The target is a phospholipase/carboxylesterase/thioesterase domain-containing protein from Streptomyces.

Target sequence: MELEVEVVDPPGRPYATVIWLHGMGQDSGALVPVAEQSGLTSPDAGVRHVFPRAPRQSPGLAGGVPARAWFRQRVFALKHADLPTLLATERALHELLLAESALTGSKRVLLAGFSQGASMALITALRHPERLGGLILYDAFLTGELPLADTRSPANADLPVWIGQGRFDWIVPLAVGESVRDLLNSWEQPLSWHVYYDYPNNHEPFSGAAADLRAFFDEVAPGAGGPE

Starting nanobody, numbered sequentially along the chain: QWQLVESGGGLVQAGGSLRLSCTASGFTVSDNNMGWYRQTAGNEREWVAFIYYFGSTYYADSVKGRFTISRDNAKNTVYLQMNSLKPEDTAVYYCAAQGARLYYNSEREDYWGQGTPVTVSS

Here is the predicted structure of the unmutated complex.
Amino acid sequence: MELEVEVVDPPGRPYATVIWLHGMGQDSGALVPVAEQSGLTSPDAGVRHVFPRAPRQSPGLAGGVPARAWFRQRVFALKHADLPTLLATERALHELLLAESALTGSKRVLLAGFSQGASMALITALRHPERLGGLILYDAFLTGELPLADTRSPANADLPVWIGQGRFDWIVPLAVGESVRDLLNSWEQPLSWHVYYDYPNNHEPFSGAAADLRAFFDEVAPGAGGPE
Amino acid sequence: QWQLVESGGGLVQAGGSLRLSCTASGFTVSDNNMGWYRQTAGNEREWVAFIYYFGSTYYADSVKGRFTISRDNAKNTVYLQMNSLKPEDTAVYYCAAQGARLYYNSEREDYWGQGTPVTVSS
Repeated sequence: MELEVEVVDPPGRPYATVIWLHGMGQDSGALVPVAEQSGLTSPDAGVRHVFPRAPRQSPGLAGGVPARAWFRQRVFALKHADLPTLLATERALHELLLAESALTGSKRVLLAGFSQGASMALITALRHPERLGGLILYDAFLTGELPLADTRSPANADLPVWIGQGRFDWIVPLAVGESVRDLLNSWEQPLSWHVYYDYPNNHEPFSGAAADLRAFFDEVAPGAGGPE
Repeated sequence: QWQLVESGGGLVQAGGSLRLSCTASGFTVSDNNMGWYRQTAGNEREWVAFIYYFGSTYYADSVKGRFTISRDNAKNTVYLQMNSLKPEDTAVYYCAAQGARLYYNSEREDYWGQGTPVTVSS
């Protein structure tokens, strides 16, 4: 499977890449405002942004209507993913990560995701054979169908992870996000955990997180130094 | 076949204004990241102004507040309005397009115009 992508490049040669995985039912452009609000689309950041488009999944995933999803999943059944579609997406994302790593080096490639996209980003990054630059998750959840603990790649055992969670998210409740945090902590994954309270959060991508995302990016992939 | 054609360059006195135009054929400017670059003799091209496909604009520090990039989708044209021109703005100005919608690939495809000379006399 070859993913269609939208690309935002800096006017000069990019120093780093962020790949952004949207949520179930969204389209490739859903996370463009997040990148922009975080200041990462500014030319001086030197960042290439890649926004893959999830394929349309067969009818029955989102109440019987085909929707863009990284894997087939019953609506609101967070723990239950269709393993064949999940593995097909993962293969395509590993190919995308390898292609982007050839441009900037794998340690300057970050993977980011929201909701189902965060679940997919987590699985893909921790199973990727090359050390990435960082992992950014918002309103993430775990699916039970993949034995992530037993299939993790050692290459990303020290990958820095940023997790954001909406306090009032009714689709991915706080306890679900805490389960992701606790699992990663149990593996001693480098982790930064953030909860956002300031307004009702109706499962909105990275709401309130822009400055914190910029700070994380600057820490793990400093742009001013140029490639090494 | 993608083409970019610049126009509007010329000679102008310091403090004056010029408007550069870049008309595209073979693609739609609003589906692409579009930019203006400039080059002086013996130096590399430097970016000047950019408009991303989603409409956001950015400027190099040397031109902020003086230059404005815009596009007219009906004419498939990108403009650079240059005000308060200085002798150091003297250069050949190039329009460029970067594809924004691709099947996955690791390489940026850039398309360039022929360039339009701008001379700012003191």

Every structure and every effect on binding described here is computed, not measured.

Problem: Is binding lost with Y to V at position 104, in the binder's CDR3?

Solution: No, predicted binding improves, and this candidate becomes the reference, the design that further mutations build on. Y104 rests against target E2 and shares a backbone hydrogen bond with L3. Valine lacks that bond in this model but packs against both residues, so a compact hydrophobic side chain may fit better here.

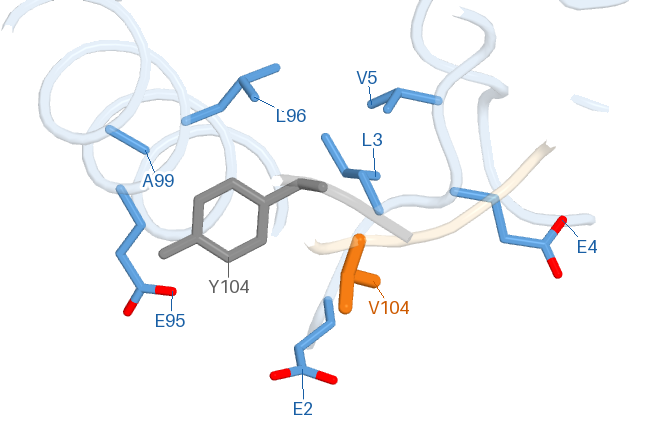
Y to V at position 104, with the old side chain gray, the new one orange and target residues, including E2 and L3, blue. Dashes in these pictures mark polar contacts in a single prediction; the discussion ignores those that don't recur across predictions.

Problem: Is binding better after V to L at position 104, or not?

Solution: Not better; the prediction is about the same, and valine stays. Leucine trades contact with target E2 and L3 for contact with E4, suggesting that the position accepts more than one aliphatic shape.

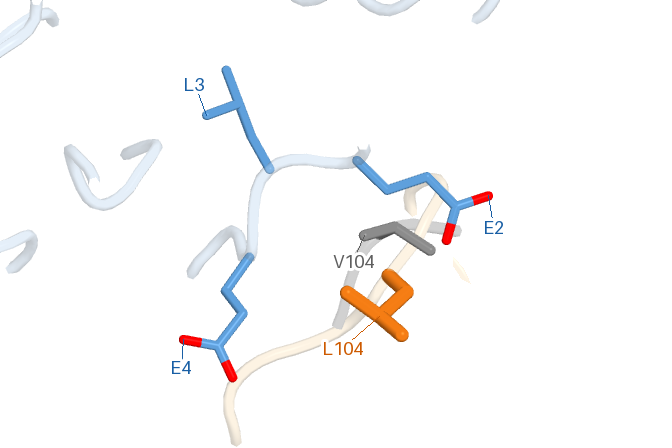
V to L at position 104, beside target E2, L3 and E4.

Problem: Does S to N at position 56, in CDR2, favor or disfavor binding?

Solution: It strongly disfavors predicted binding. Both residues hydrogen-bond to target E36, and asparagine also packs against it, so the contacts don't explain the drop. The larger amide may simply be harder to accommodate.

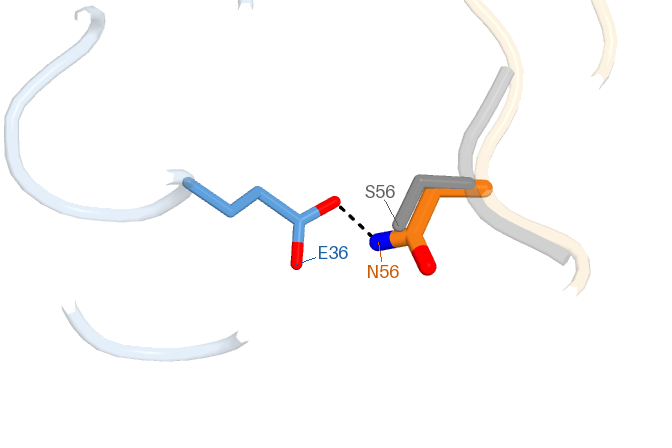
S to N at position 56, with target E36 and the old binder laid onto the new pose.

Problem: Does the candidate with R to Y at position 108, in CDR3, represent an improvement?

Solution: No, a large predicted regression. R108 lies against target D9 and forms a salt bridge with it, whereas the tyrosine candidate cannot be placed reliably on the target. Losing the positive charge is a plausible cause.

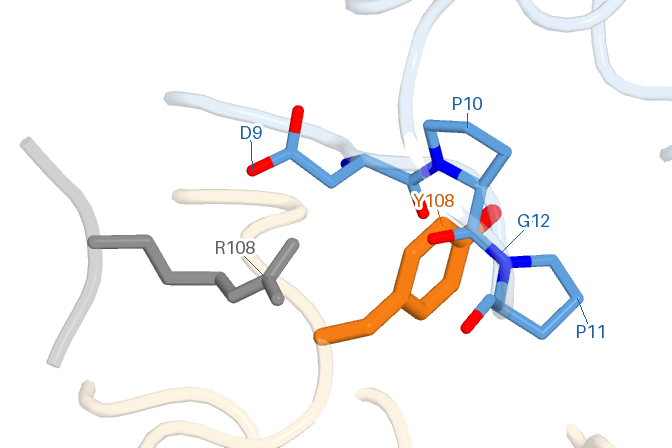
R to Y at position 108, laid onto the reference pose near target D9, P10, P11 and G12.

Problem: Is N to K at position 33, in CDR1, something I'd regret ordering?

Solution: Probably; modelled binding gets far worse. N33 only grazes target V8 and D9, and with lysine no dependable binding arrangement emerges. A positive charge near D9 sounds attractive, but there may be too little room for so long a side chain.

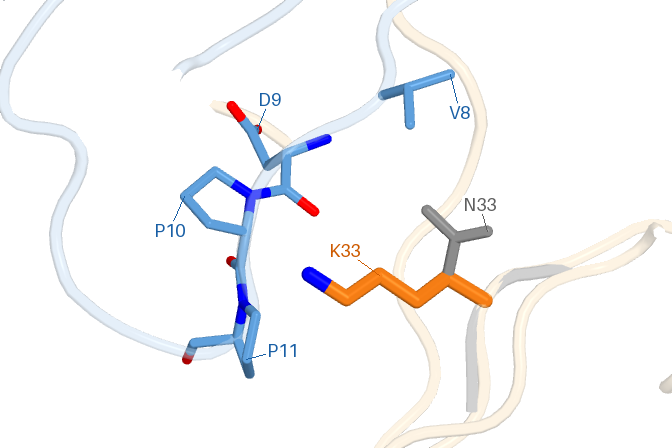
N to K at position 33, laid onto the reference pose near target V8 and D9.

Problem: Any binding benefit from Y to S at position 52, in CDR2?

Solution: None. It's a predicted liability. Y52 packs against target V8 and T41 and hydrogen-bonds to the T41 backbone. Serine keeps only the V8 contact, and binder F50 also loses touch with target P11. The short side chain apparently cannot span the same surface.

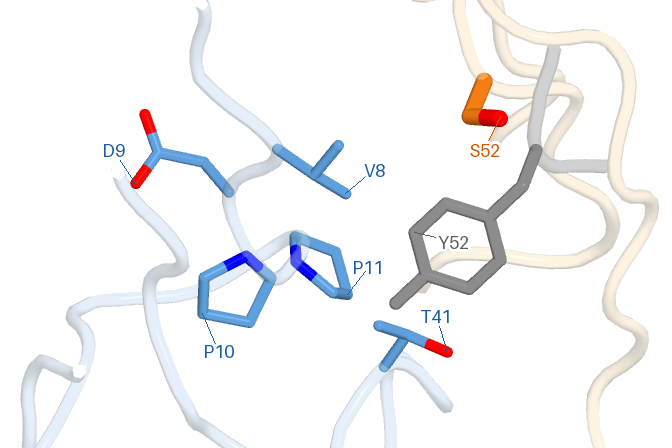
Y to S at position 52, with target V8, P11 and T41.

Problem: Is binding lost with F to R at position 54, in CDR2?

Solution: Yes, predicted binding declines sharply. F54 lies across target V32, E36 and T41. Arginine keeps V32 and gains a salt bridge to target E6, while binder R108 picks up hydrogen bonds to the backbone of target P10 and G12. These polar gains seem a poor exchange for the ring's broad packing.

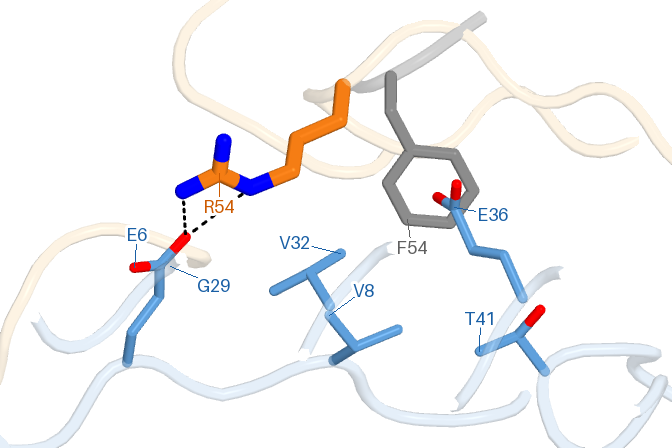
F to R at position 54, with target E6, V32, E36 and T41.

Problem: Is binding better after F to A at position 54, or not?

Solution: It's predicted to be far worse. Alanine removes the ring that covers target V32, E36 and T41, and the binder's placement becomes uncertain. Together with the arginine result, this points to a need for hydrophobic bulk here.

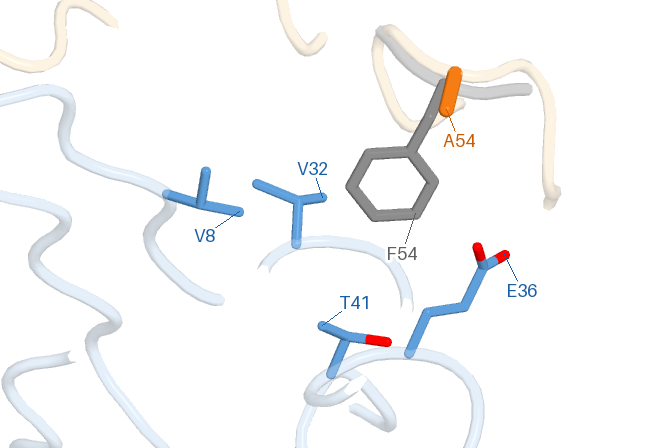
F to A at position 54, laid onto the reference pose near target V8, V32, E36 and T41.

Problem: Does Y to V at position 58, in CDR2, favor or disfavor binding?

Solution: It heavily disfavors computed binding. Y58 sits against S42 and P43 in a target loop, while the valine candidate yields no trustworthy pose. Aromatic rings often stack well on proline, and valine is probably too short to substitute.

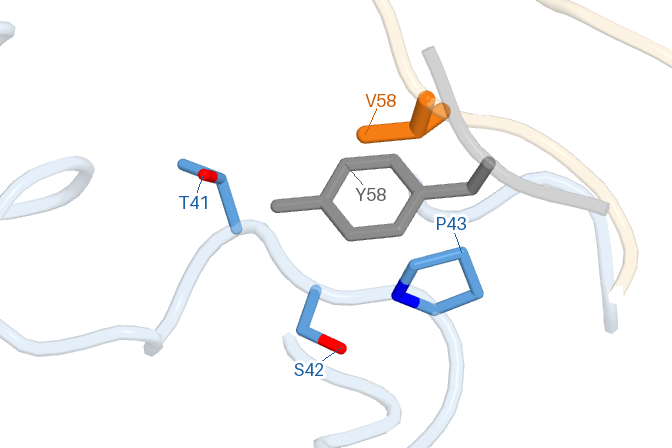
Y to V at position 58, with target T41, S42 and P43.

Problem: Is the candidate with Y to P at position 53, in CDR2, an improvement?

Solution: No, a severe regression in the prediction. Y53 packs against target E6 and hydrogen-bonds to it; with proline, the complex is too uncertain to interpret. Proline both removes the ring and constrains the backbone, and either could be responsible.

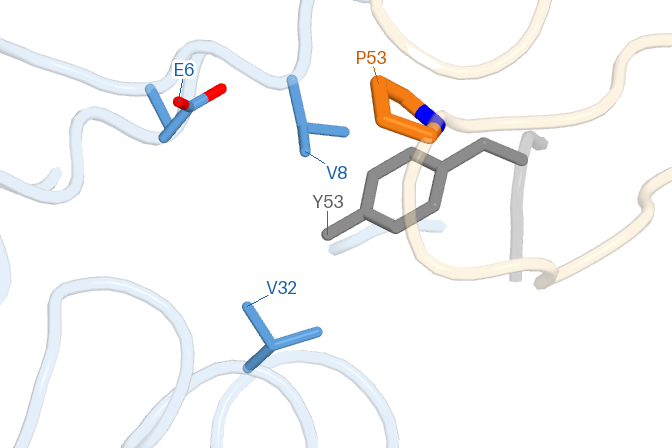
Y to P at position 53, with target E6, V8 and V32.

Problem: Would I regret ordering D to R at position 110, in CDR3?

Solution: No, it improves predicted binding and joins V104 in the reference. D110 makes no consistent contact with the target, whereas arginine hydrogen-bonds to the backbone of target P11. Its length and donor groups suit a backbone carbonyl, and its charge may also suit this largely acidic surface.

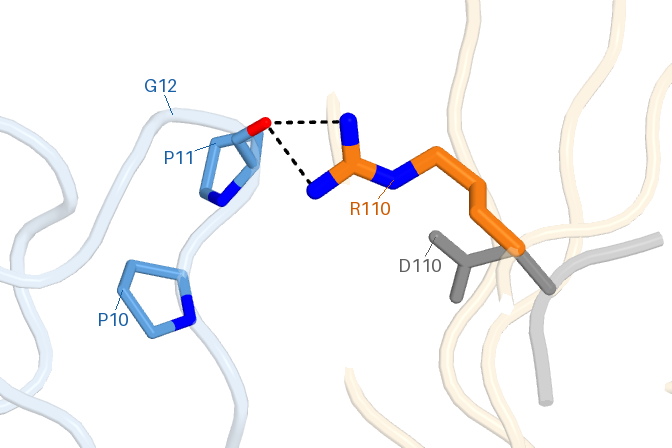
D to R at position 110, with target P10, P11 and G12.

Problem: Any binding benefit from Y to F at position 53?

Solution: No predicted benefit and no real harm, so the reference keeps tyrosine. Phenylalanine gives up the hydrogen bond to target E6 but packs against E6 and V8. Elsewhere, binder W47 gains packing and a hydrogen bond with target D44, and binder F50 meets target P43. The hydroxyl looks dispensable, although those gains may mask its loss.

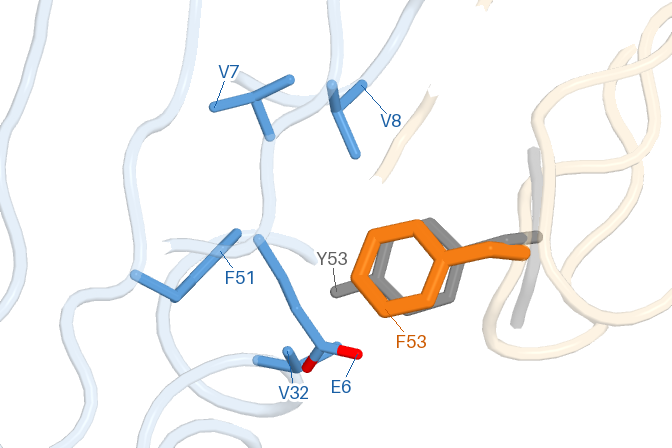
Y to F at position 53, with target E6 and V8.

Problem: Is binding lost with R to F at position 108?

Solution: Yes, modelled binding declines. In the current reference, R108 packs against target D9 and P14, forms a salt bridge with D9 and hydrogen-bonds to the G12 backbone, though it sits near the target's positive R48. Phenylalanine keeps the packing and reaches target L103, but makes neither polar interaction.

Other contacts shift too: binder N33 and L102 let go of target V7, and binder Y58 stops packing against target T41, while binder V104 and S106 gain contacts with target E2 and E100, respectively. The missing salt bridge is a likely contributor, but perhaps not the only one.

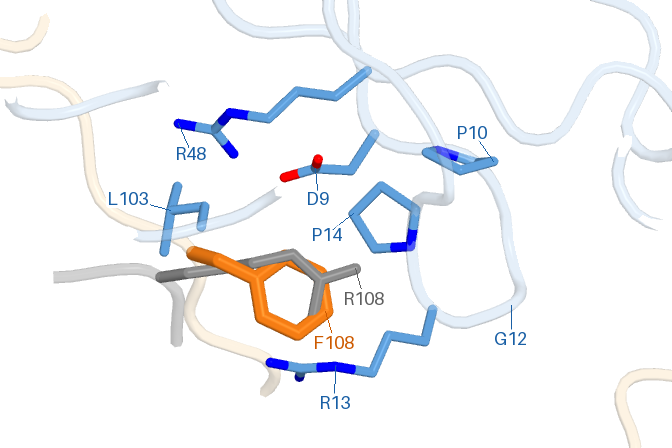
R to F at position 108, with target D9, G12, P14, R48 and L103.

Problem: Is binding better after R to H at position 108, or not?

Solution: No, the prediction is worse. Histidine replaces the like-charge encounter with target R48 with packing and a hydrogen bond, but gives up target D9, G12 and P14. Tyrosine, phenylalanine and histidine all fall short here, which suggests that pairing with D9 outweighs any repulsion from R48.

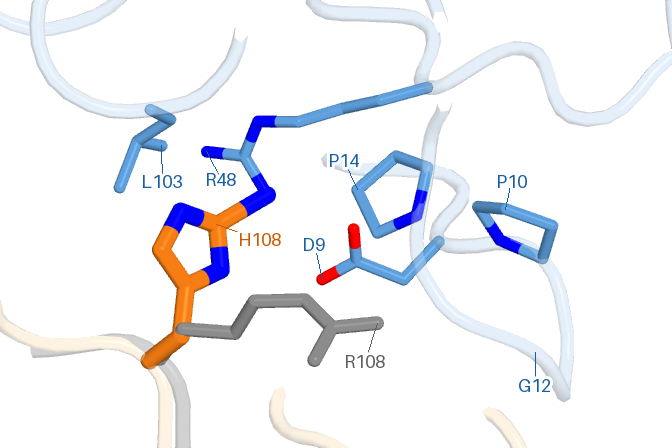
R to H at position 108, with target D9, G12, P14 and R48.

Problem: Does V to R at position 104 favor or disfavor binding?

Solution: It disfavors predicted binding. V104 now packs against target L3 and L96 and shares a backbone hydrogen bond with L3. Arginine touches only target E2. Binder L102 and S106 gain contacts with target V5 and R48, respectively, while binder Y58 loses its packing against target T41. A long, charged side chain seems a poor partner for the two leucines.

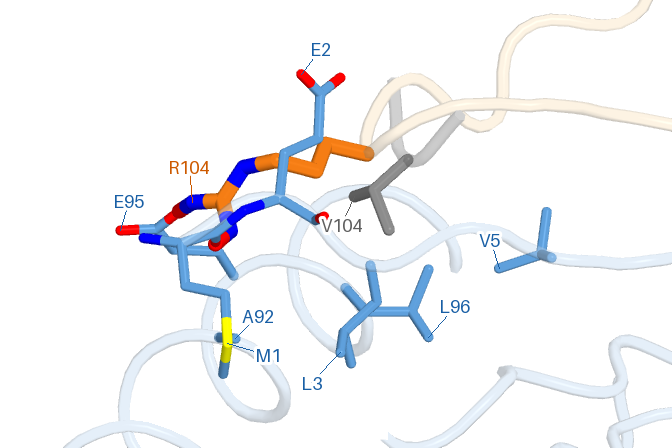
V to R at position 104, with target E2, L3, V5 and L96.

Problem: Does the candidate with G to R at position 99, in CDR3, represent an improvement?

Solution: Yes, a large predicted improvement, and it becomes the reference. Neither residue at 99 touches the target consistently, so direct contacts don't explain the gain. Nearby, however, binder R101 gains packing and a salt bridge with target E4. Replacing flexible glycine may steady the loop, or the added charge may help attract the acidic target.

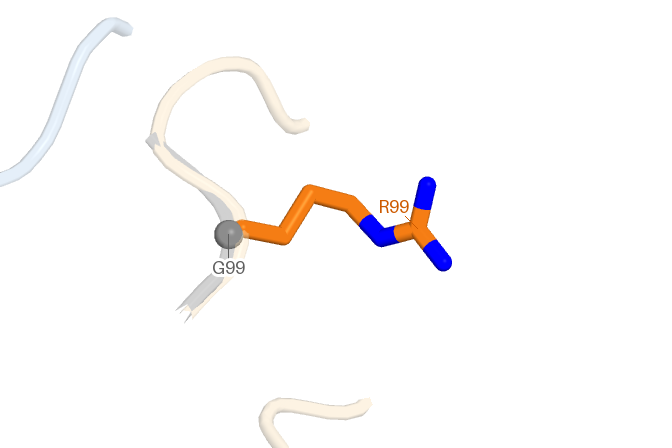
G to R at position 99, with no target residue close enough to be drawn.

Problem: Is Y to D at position 103, in CDR3, a mutation I'd regret ordering?

Solution: Probably; binding is expected to get worse. Y103 rests against target E2 and E4. Aspartate loses that packing and puts a negative charge near E2, and binder V104 loses its backbone hydrogen bond to target L3. Repulsion may be loosening this stretch of the loop.

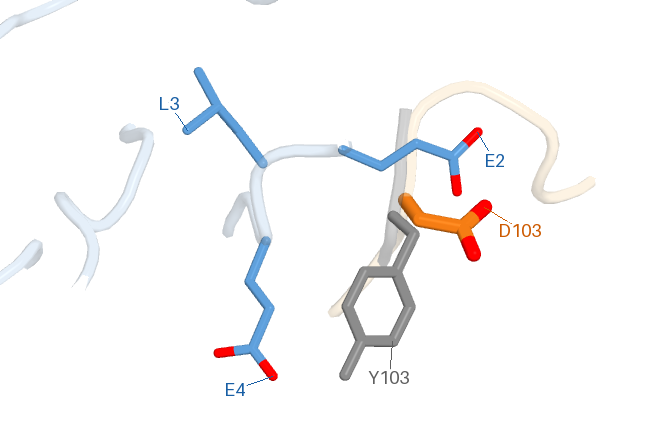
Y to D at position 103, with target E2, L3 and E4.

The best design overall carries Y to V at position 104, D to R at position 110 and G to R at position 99. It is predicted to bind far better than the start, and its interface is modelled with confidence.

Final sequence: QWQLVESGGGLVQAGGSLRLSCTASGFTVSDNNMGWYRQTAGNEREWVAFIYYFGSTYYADSVKGRFTISRDNAKNTVYLQMNSLKPEDTAVYYCAAQRARLYVNSERERYWGQGTPVTVSS

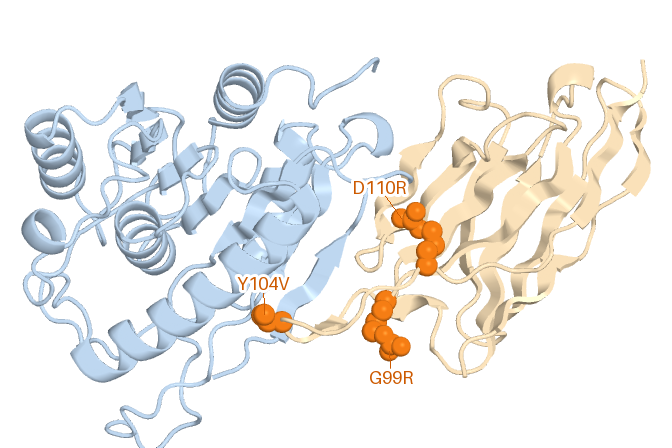
The whole final complex, with the target pale blue, the binder pale orange and the side chains that differ from the start as orange spheres.

So what does this target want from a binder? The predictions favor a CDR3 that runs alongside the target's N-terminal strand, with binder A100, L102 and V104 making backbone hydrogen bonds to target V7, V5 and L3. Along that stretch they prefer an aliphatic residue at 104 and tyrosine over aspartate at 103. They also favor well-placed arginines: binder R108 for target D9, binder R110 for the backbone of target P10 and P11, and binder R99, which seems to act indirectly. Binder R101 pairs with target E4 and E6, though no candidate tests it.

In CDR2, the predictions favor aromatic rings at 52, 53, 54 and 58, covering the target around E6, V8, V32 and T41 to P43, with a small serine at 56 for target E36. They argue against shrinking those rings, putting proline at 53, lengthening the side chains at 33 or 56, or placing an acid at 103. Positive charge is no universal remedy, even on this acidic surface: at binder positions 33, 54 and 104, it weakens predicted binding.